# Sequential edits to a minibinder against an Smr domain-containing protein

The target was an Smr domain-containing protein from Oscillospiraceae, possibly a single domain of it.

Target sequence: MREHSGILTVDLHGKNVYQARVTVDALLRRAGGGVYRIRLIHGHHGGTALRDFLRQEYAGHPKVRRLILSPDGGTTDLVLRAFC

Starting binder sequence: SSKELLEKYRAAGEESEKTVEKLLAAKSDKEIEKVAREFYKELKKSAGKEIYEEYARENGVKDPEKMSANELFVEAVKAWQAIMDKVDELEALQ

All structures and binding effects described here were predicted by computation, and none is an experimental measurement.

## Trial 1

Changing binder Lys78 to Phe and Met84 to Tyr, both in helix 4, raised predicted affinity. Each position kept its partner: Phe78 lay against target Val22 and Tyr84 against target Arg30. Binder Leu23 also gained a backbone hydrogen bond to target Lys15. A phenyl ring plausibly suited the nonpolar valine better than a charged lysine had, although the effects of the two edits could not be separated. This design became the template, the running best on which further edits were made.

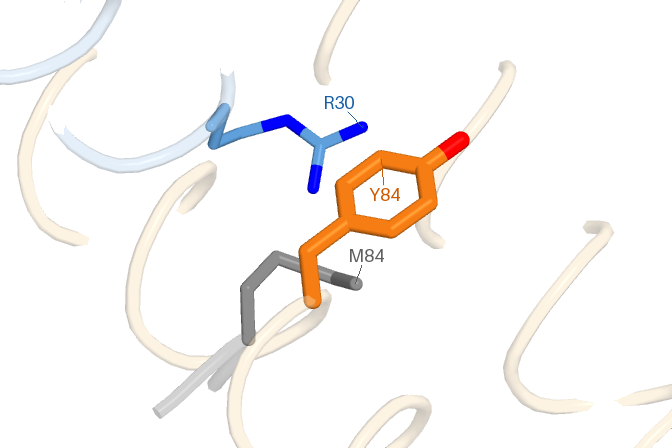
Met84 to Tyr beside target Arg30, with the old side chain in gray, the new one in orange and the target in blue. Here and below, any dashes link polar atoms that lie close in one sampled model; some don't hold up in repeat predictions, and the text doesn't count them.

## Trial 2

With Asn70 to Leu and Val77 to Met in helix 4, the binder ranked far worse, and the template was kept. Asn70 had hydrogen-bonded to target Asn16 and Gln19 and rested against target Tyr18, while Val77 had met target Val22. The variant could not be placed reliably on the target. A leucine side chain cannot form those hydrogen bonds, and the longer methionine may have fitted poorly against Val22; either could have contributed.

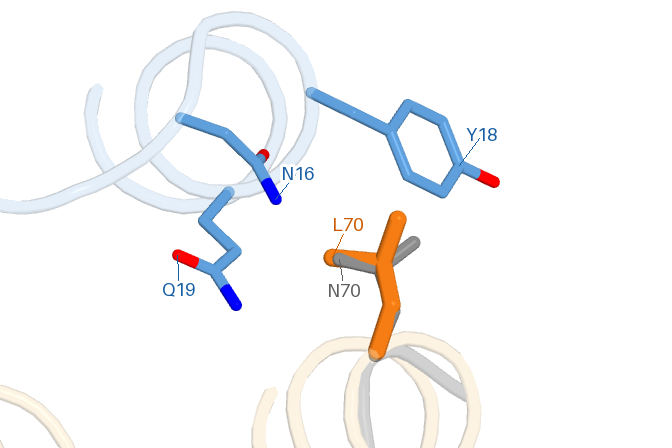
Asn70 to Leu near target Asn16, Tyr18 and Gln19, with the variant superposed on the template's pose.

## Trial 3

Glu21 to Ile in helix 1 and Val74 to Ile in helix 4 produced a large predicted loss and were discarded. Ile21 still touched target Met1, but binder Val20 and Leu24 no longer did. Ile74 kept the valine's contact with target Val22 and lost the one with target Tyr18. The new side chains may have shifted how the helices sat, so that added hydrophobicity brought less packing.

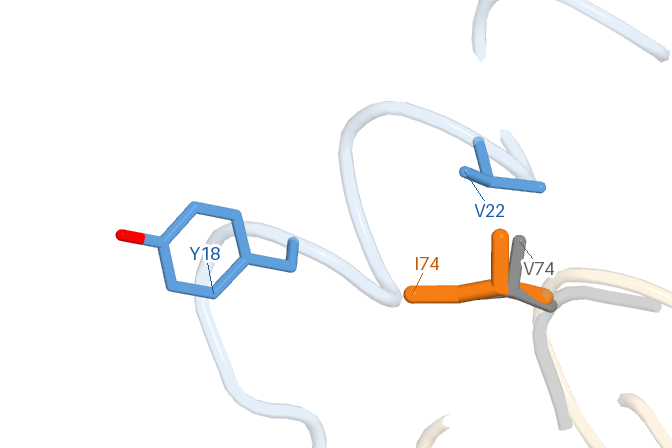
Val74 to Ile beside target Tyr18 and Val22.

## Trial 4

The binder carrying Glu33 to Lys and Gln81 to Val ranked better and became the template. Position 33, in helix 2, had no persistent target contact with either side chain. In helix 4, Gln81 had touched target Ala26, and Val81 also reached target Arg29, while binder Glu21 lost its packing against target Met1. Valine may have suited the alanine methyl group and the aliphatic stem of the arginine, but a longer-range effect of the charge reversal at position 33 remained possible.

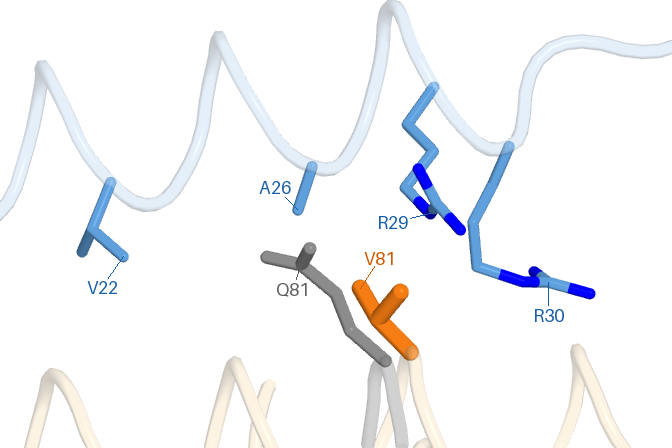
Gln81 to Val among target Val22, Ala26, Arg29 and Arg30.

## Trial 5

The single edit Val74 to Gly gave a predicted gain and was carried forward. Val74 had rested against target Val22, whereas Gly74 only grazed target Tyr18 and Val22. Binder Asn70 now lay against Tyr18, although binder Phe73 and Phe78 lost their packing with Val22. The contacts alone did not explain the gain; removing the branched side chain may have let this end of helix 4 settle more comfortably.

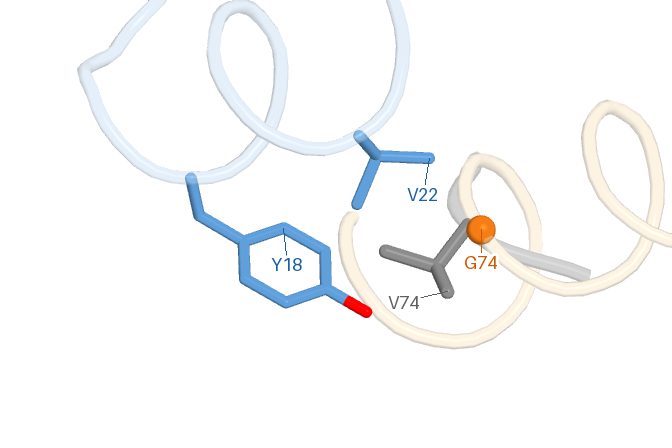
Val74 to Gly beside target Tyr18 and Val22.

## Trial 6

After Ala25 to Trp in helix 1 and Phe73 to Gln in helix 4, predicted affinity fell sharply, and neither edit was kept. Ala25 had only brushed target Lys15, while Phe73 had lain against target Lys15 and Gln19. No dependable complex was obtained for the variant. Glutamine lacks a broad nonpolar face to cover the methylene groups of those residues, and tryptophan may have been too large for position 25.

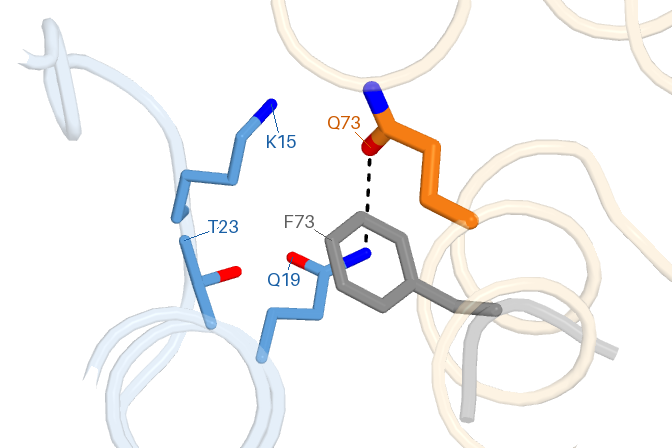
Phe73 to Gln near target Lys15, Gln19 and Thr23.

## Trial 7

Ala26 to Met and Tyr84 to Gly left the ranking essentially unchanged, so the template stood. Binder position 26, in a loop, retained its backbone hydrogen bond to target Lys15, an interaction that needs no particular side chain. Gly84 replaced the tyrosine's packing against target Arg30 with a backbone hydrogen bond. Binder Asp85 gained a salt bridge to that arginine, and binder Phe73 regained target Val22. These additions may have offset the missing ring.

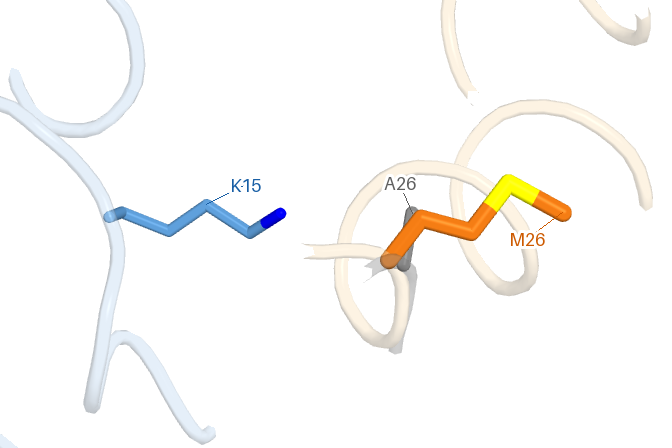
Ala26 to Met beside target Lys15.

## Trial 8

Two edits in helix 1, Glu21 to Phe and Leu24 to Ala, caused a large predicted loss and were dropped. Glu21 had scarcely reached target Met1, whereas Phe21 contacted target Met1, Leu8, Val10 and Leu27. Ala24 preserved the backbone hydrogen bond to target Lys15 but gave up the leucine's packing against target Met1 and Thr23. Binder Val81 also lost target Arg30. The leucine may have mattered more than the new aromatic contacts, or the ring itself may have disturbed the fit.

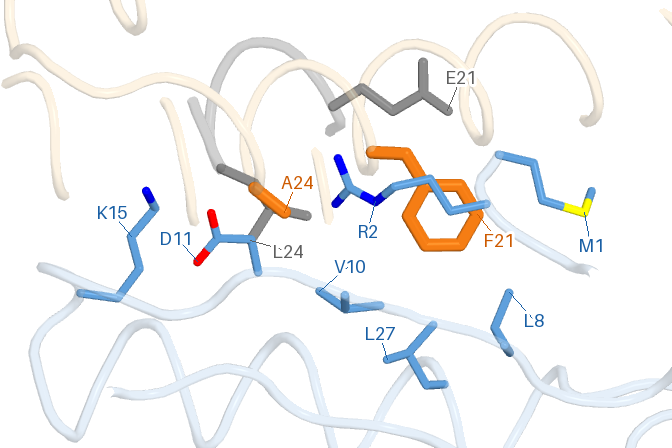
Leu24 to Ala and Glu21 to Phe with target Met1, Arg2, Leu8, Val10, Asp11, Lys15 and Leu27.

## Trial 9

Combining Leu23 to Tyr with Trp80 to Arg made the binder rank far worse, and the template was retained. Leu23 had formed a backbone hydrogen bond to target Lys15, and Trp80 had spanned target Met1, Ala26 and Arg30. The variant's placement was uncertain. Arginine at position 80 removed a large aromatic surface and would put positive charge near Arg30, a plausible cause, although Tyr23 could also have contributed.

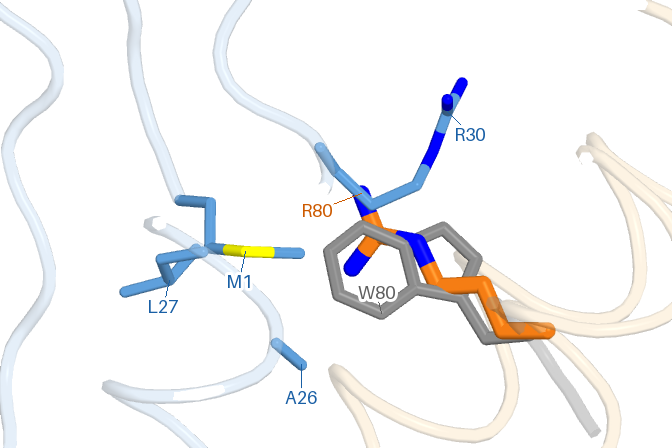
Trp80 to Arg near target Met1, Ala26, Leu27 and Arg30, with the variant overlaid on the template's pose.

## Trial 10

Phe73 to Glu and Asp88 to Lys, both in helix 4, lowered predicted affinity steeply and were rejected. No reliable binding geometry emerged. The first edit removed the ring that had covered target Lys15 and Gln19, and the second reversed the charge that had formed a salt bridge with target Arg30. Any attraction between Glu73 and Lys15 was apparently too little to compensate.

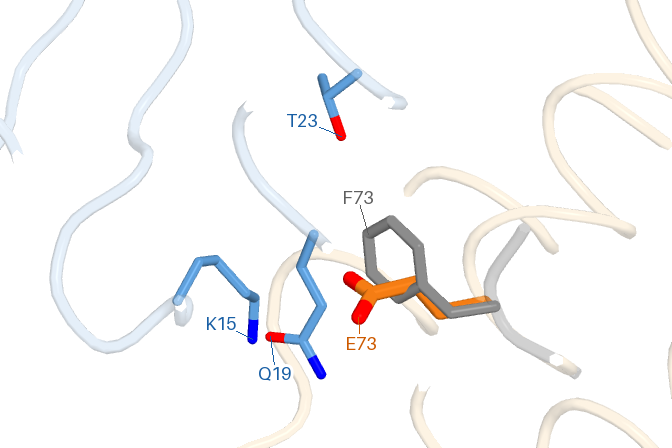
Phe73 to Glu near target Lys15, Gln19 and Thr23, with the variant superposed on the template's pose.

## Trial 11

On its own, Phe73 to Trp made no appreciable difference to predicted affinity and was not adopted. Trp73 preserved the contacts with target Lys15 and Gln19, reached target Val22 and hydrogen-bonded to target Thr23. Binder Leu24 also gained target Val10. The site thus appeared to tolerate a larger aromatic ring, though the extra contacts brought no net benefit.

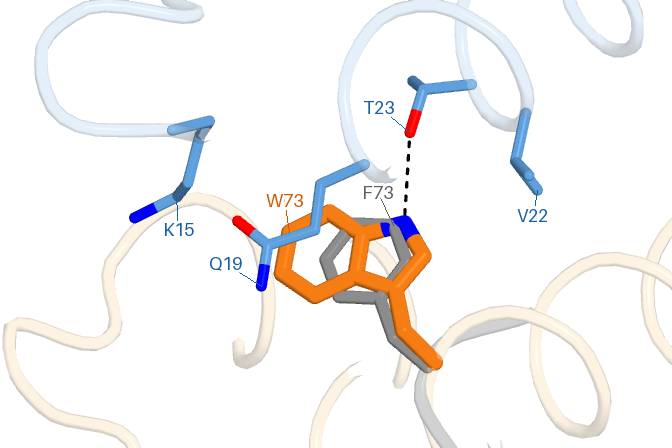
Phe73 to Trp among target Lys15, Gln19, Val22 and Thr23.

## Trial 12

The variant with Lys8 to Leu and Phe73 to Val ranked far worse and was set aside. Its position on the target could not be assigned with confidence. Lys8, in helix 1, had made no lasting target contact, so the likelier cause was the short valine failing to span target Lys15 and Gln19 as Phe73 had. An indirect effect of Leu8 was not excluded.

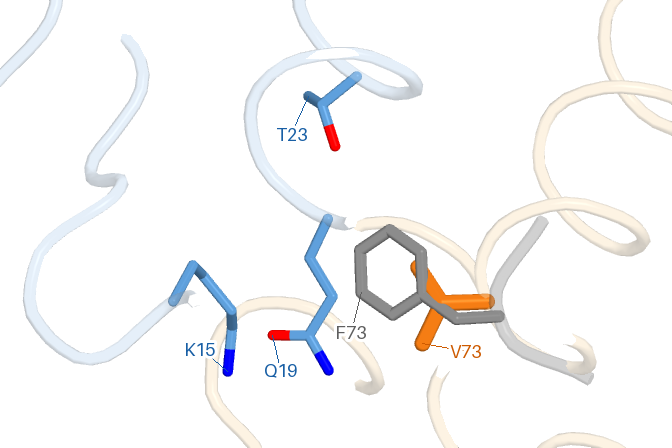
Phe73 to Val near target Lys15, Gln19 and Thr23, with the variant overlaid on the template's pose.

## Trial 13

When Phe73 to Val was paired with Tyr84 to Thr, predicted affinity fell far below that of the template, which was kept. Phe73 had contacted target Lys15 and Gln19, and Tyr84 target Arg30. The binder now adopted a different pose, in which neither new residue steadily touched the target. Since glycine had been tolerated at position 84, the loss of Phe73 seemed the more probable cause.

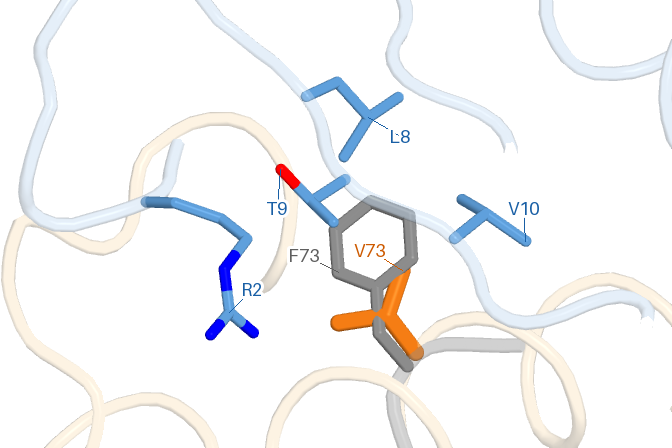
Phe73 to Val with target Arg2, Leu8, Thr9 and Val10, with the template binder superposed on the variant's pose.

## Trial 14

Ala76 to Phe and Tyr84 to Met, the latter restoring the starting residue, yielded a predicted gain, and both entered the template. Position 76 had no stable target contact before or after, and Met84 lay against target Arg30 as the tyrosine had. Elsewhere, binder Leu24 gained target Val10, binder Phe78 regained target Val22, and binder Asp85 added a salt bridge to Arg30. That bridge had also appeared with Gly84, suggesting that the tyrosine had hindered it. Phe76 may have adjusted the binder's internal packing, but neither edit was tested alone.

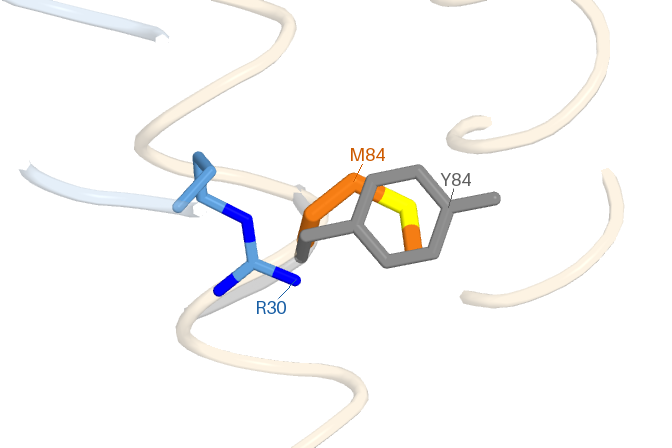
Tyr84 to Met beside target Arg30.

## Trial 15

Phe73 to Trp together with Val77 to Glu ranked far worse and was not carried forward. Phe73 had met target Lys15 and Gln19, and Val77 target Val22; the variant gave no trustworthy complex. Because Trp73 alone had been neutral in the previous template, suspicion fell on Glu77, whose carboxylate would be costly to bury against a nonpolar valine.

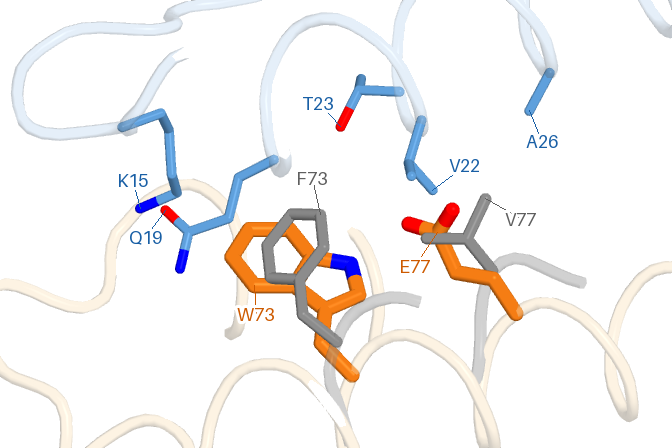
Phe73 to Trp and Val77 to Glu near target Lys15, Gln19, Val22, Thr23 and Ala26, with the variant overlaid on the template's pose.

## Trial 16

With Leu24 to Gly and Asp85 to Lys, predicted affinity dropped sharply, leaving the template in place. Leu24 had contacted target Val10 and Thr23 and made a backbone hydrogen bond to target Lys15, while Asp85 had formed salt bridges with target Arg29 and Arg30. The variant had no well-defined binding mode. Glycine removed a nonpolar side chain and may have loosened helix 1, and lysine would be expected to repel both arginines.

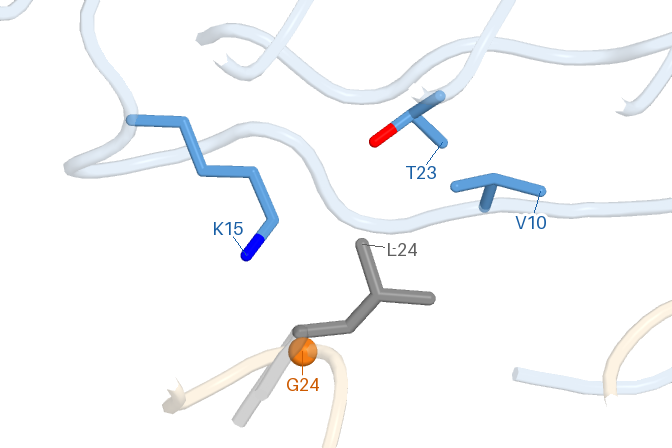
Leu24 to Gly near target Val10, Lys15 and Thr23.

## Trial 17

Val81 to Gln and Asp85 to Trp led to a large predicted loss, and both were discarded. Gln81 kept the valine's contacts with target Ala26 and Arg29 but lost target Arg30. Trp85 made no consistent target contact, where the aspartate had paired with both arginines, and binder Leu24 lost target Thr23. The missing salt bridges offered a likely explanation, though the return to glutamine may have added to the loss.

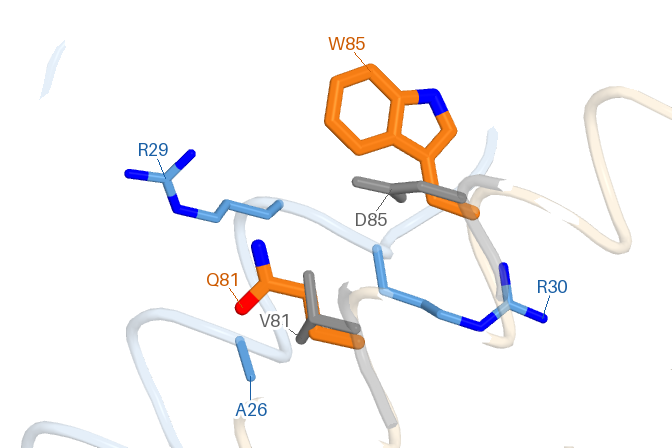
Val81 to Gln and Asp85 to Trp beside target Ala26, Arg29 and Arg30.

## Trial 18

The binder bearing Phe73 to Leu and Met84 to Tyr ranked far worse and did not replace the template. Phe73 had covered target Lys15 and Gln19, and Met84 had touched target Arg30; the variant could not be positioned convincingly. Tyr84 had been compatible with earlier templates, which pointed to Leu73 and suggested that hydrophobicity without a flat ring was insufficient there.

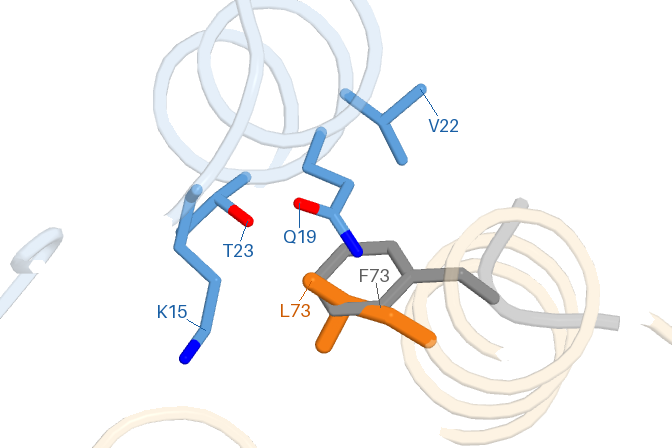
Phe73 to Leu near target Lys15, Gln19, Val22 and Thr23.

## Final design and target preferences

The best design came from trial 14 and ranked far better than the start, with a confidently predicted interface. It carried Glu33 to Lys, Val74 to Gly, Ala76 to Phe, Lys78 to Phe and Gln81 to Val.

Final binder sequence: SSKELLEKYRAAGEESEKTVEKLLAAKSDKEIKKVAREFYKELKKSAGKEIYEEYARENGVKDPEKMSANELFGEFVFAWVAIMDKVDELEALQ

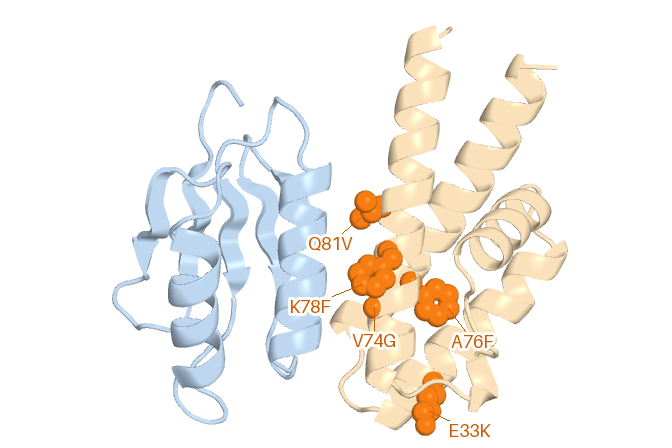
The whole final complex, with the target in pale blue, the binder in pale orange and side chains that differ from the start as orange spheres.

Binder helix 4 carried most of the modelled interface. At one end, the predictions favored a hydrogen-bonding Asn70 facing target Asn16 and Gln19, an aromatic Phe or Trp at position 73 against target Lys15 and Gln19, and glycine over valine at position 74. In the middle, they favored nonpolar side chains: Val77 and Phe78 against target Val22, and Trp80 and Val81 around target Ala26 and Arg30. At the other end, acidic Asp85 paired with target Arg29 and Arg30, and Asp88 with Arg30, while position 84 was more permissive. Helix 1 and the following loop added backbone hydrogen bonds to target Lys15 from positions 23, 24 and 26, with Leu24 against target Val10 and Thr23, and Glu21 hydrogen-bonded to the backbone of target Met1.

The predictions disfavored designs with a nonaromatic residue at binder position 73, a shortened Leu24, charge at position 77 or 80, or loss of Asn70 or of the acids facing the target arginines. Each of these cautions rested on paired edits, and the one best supported across trials was to keep the aromatic ring at position 73.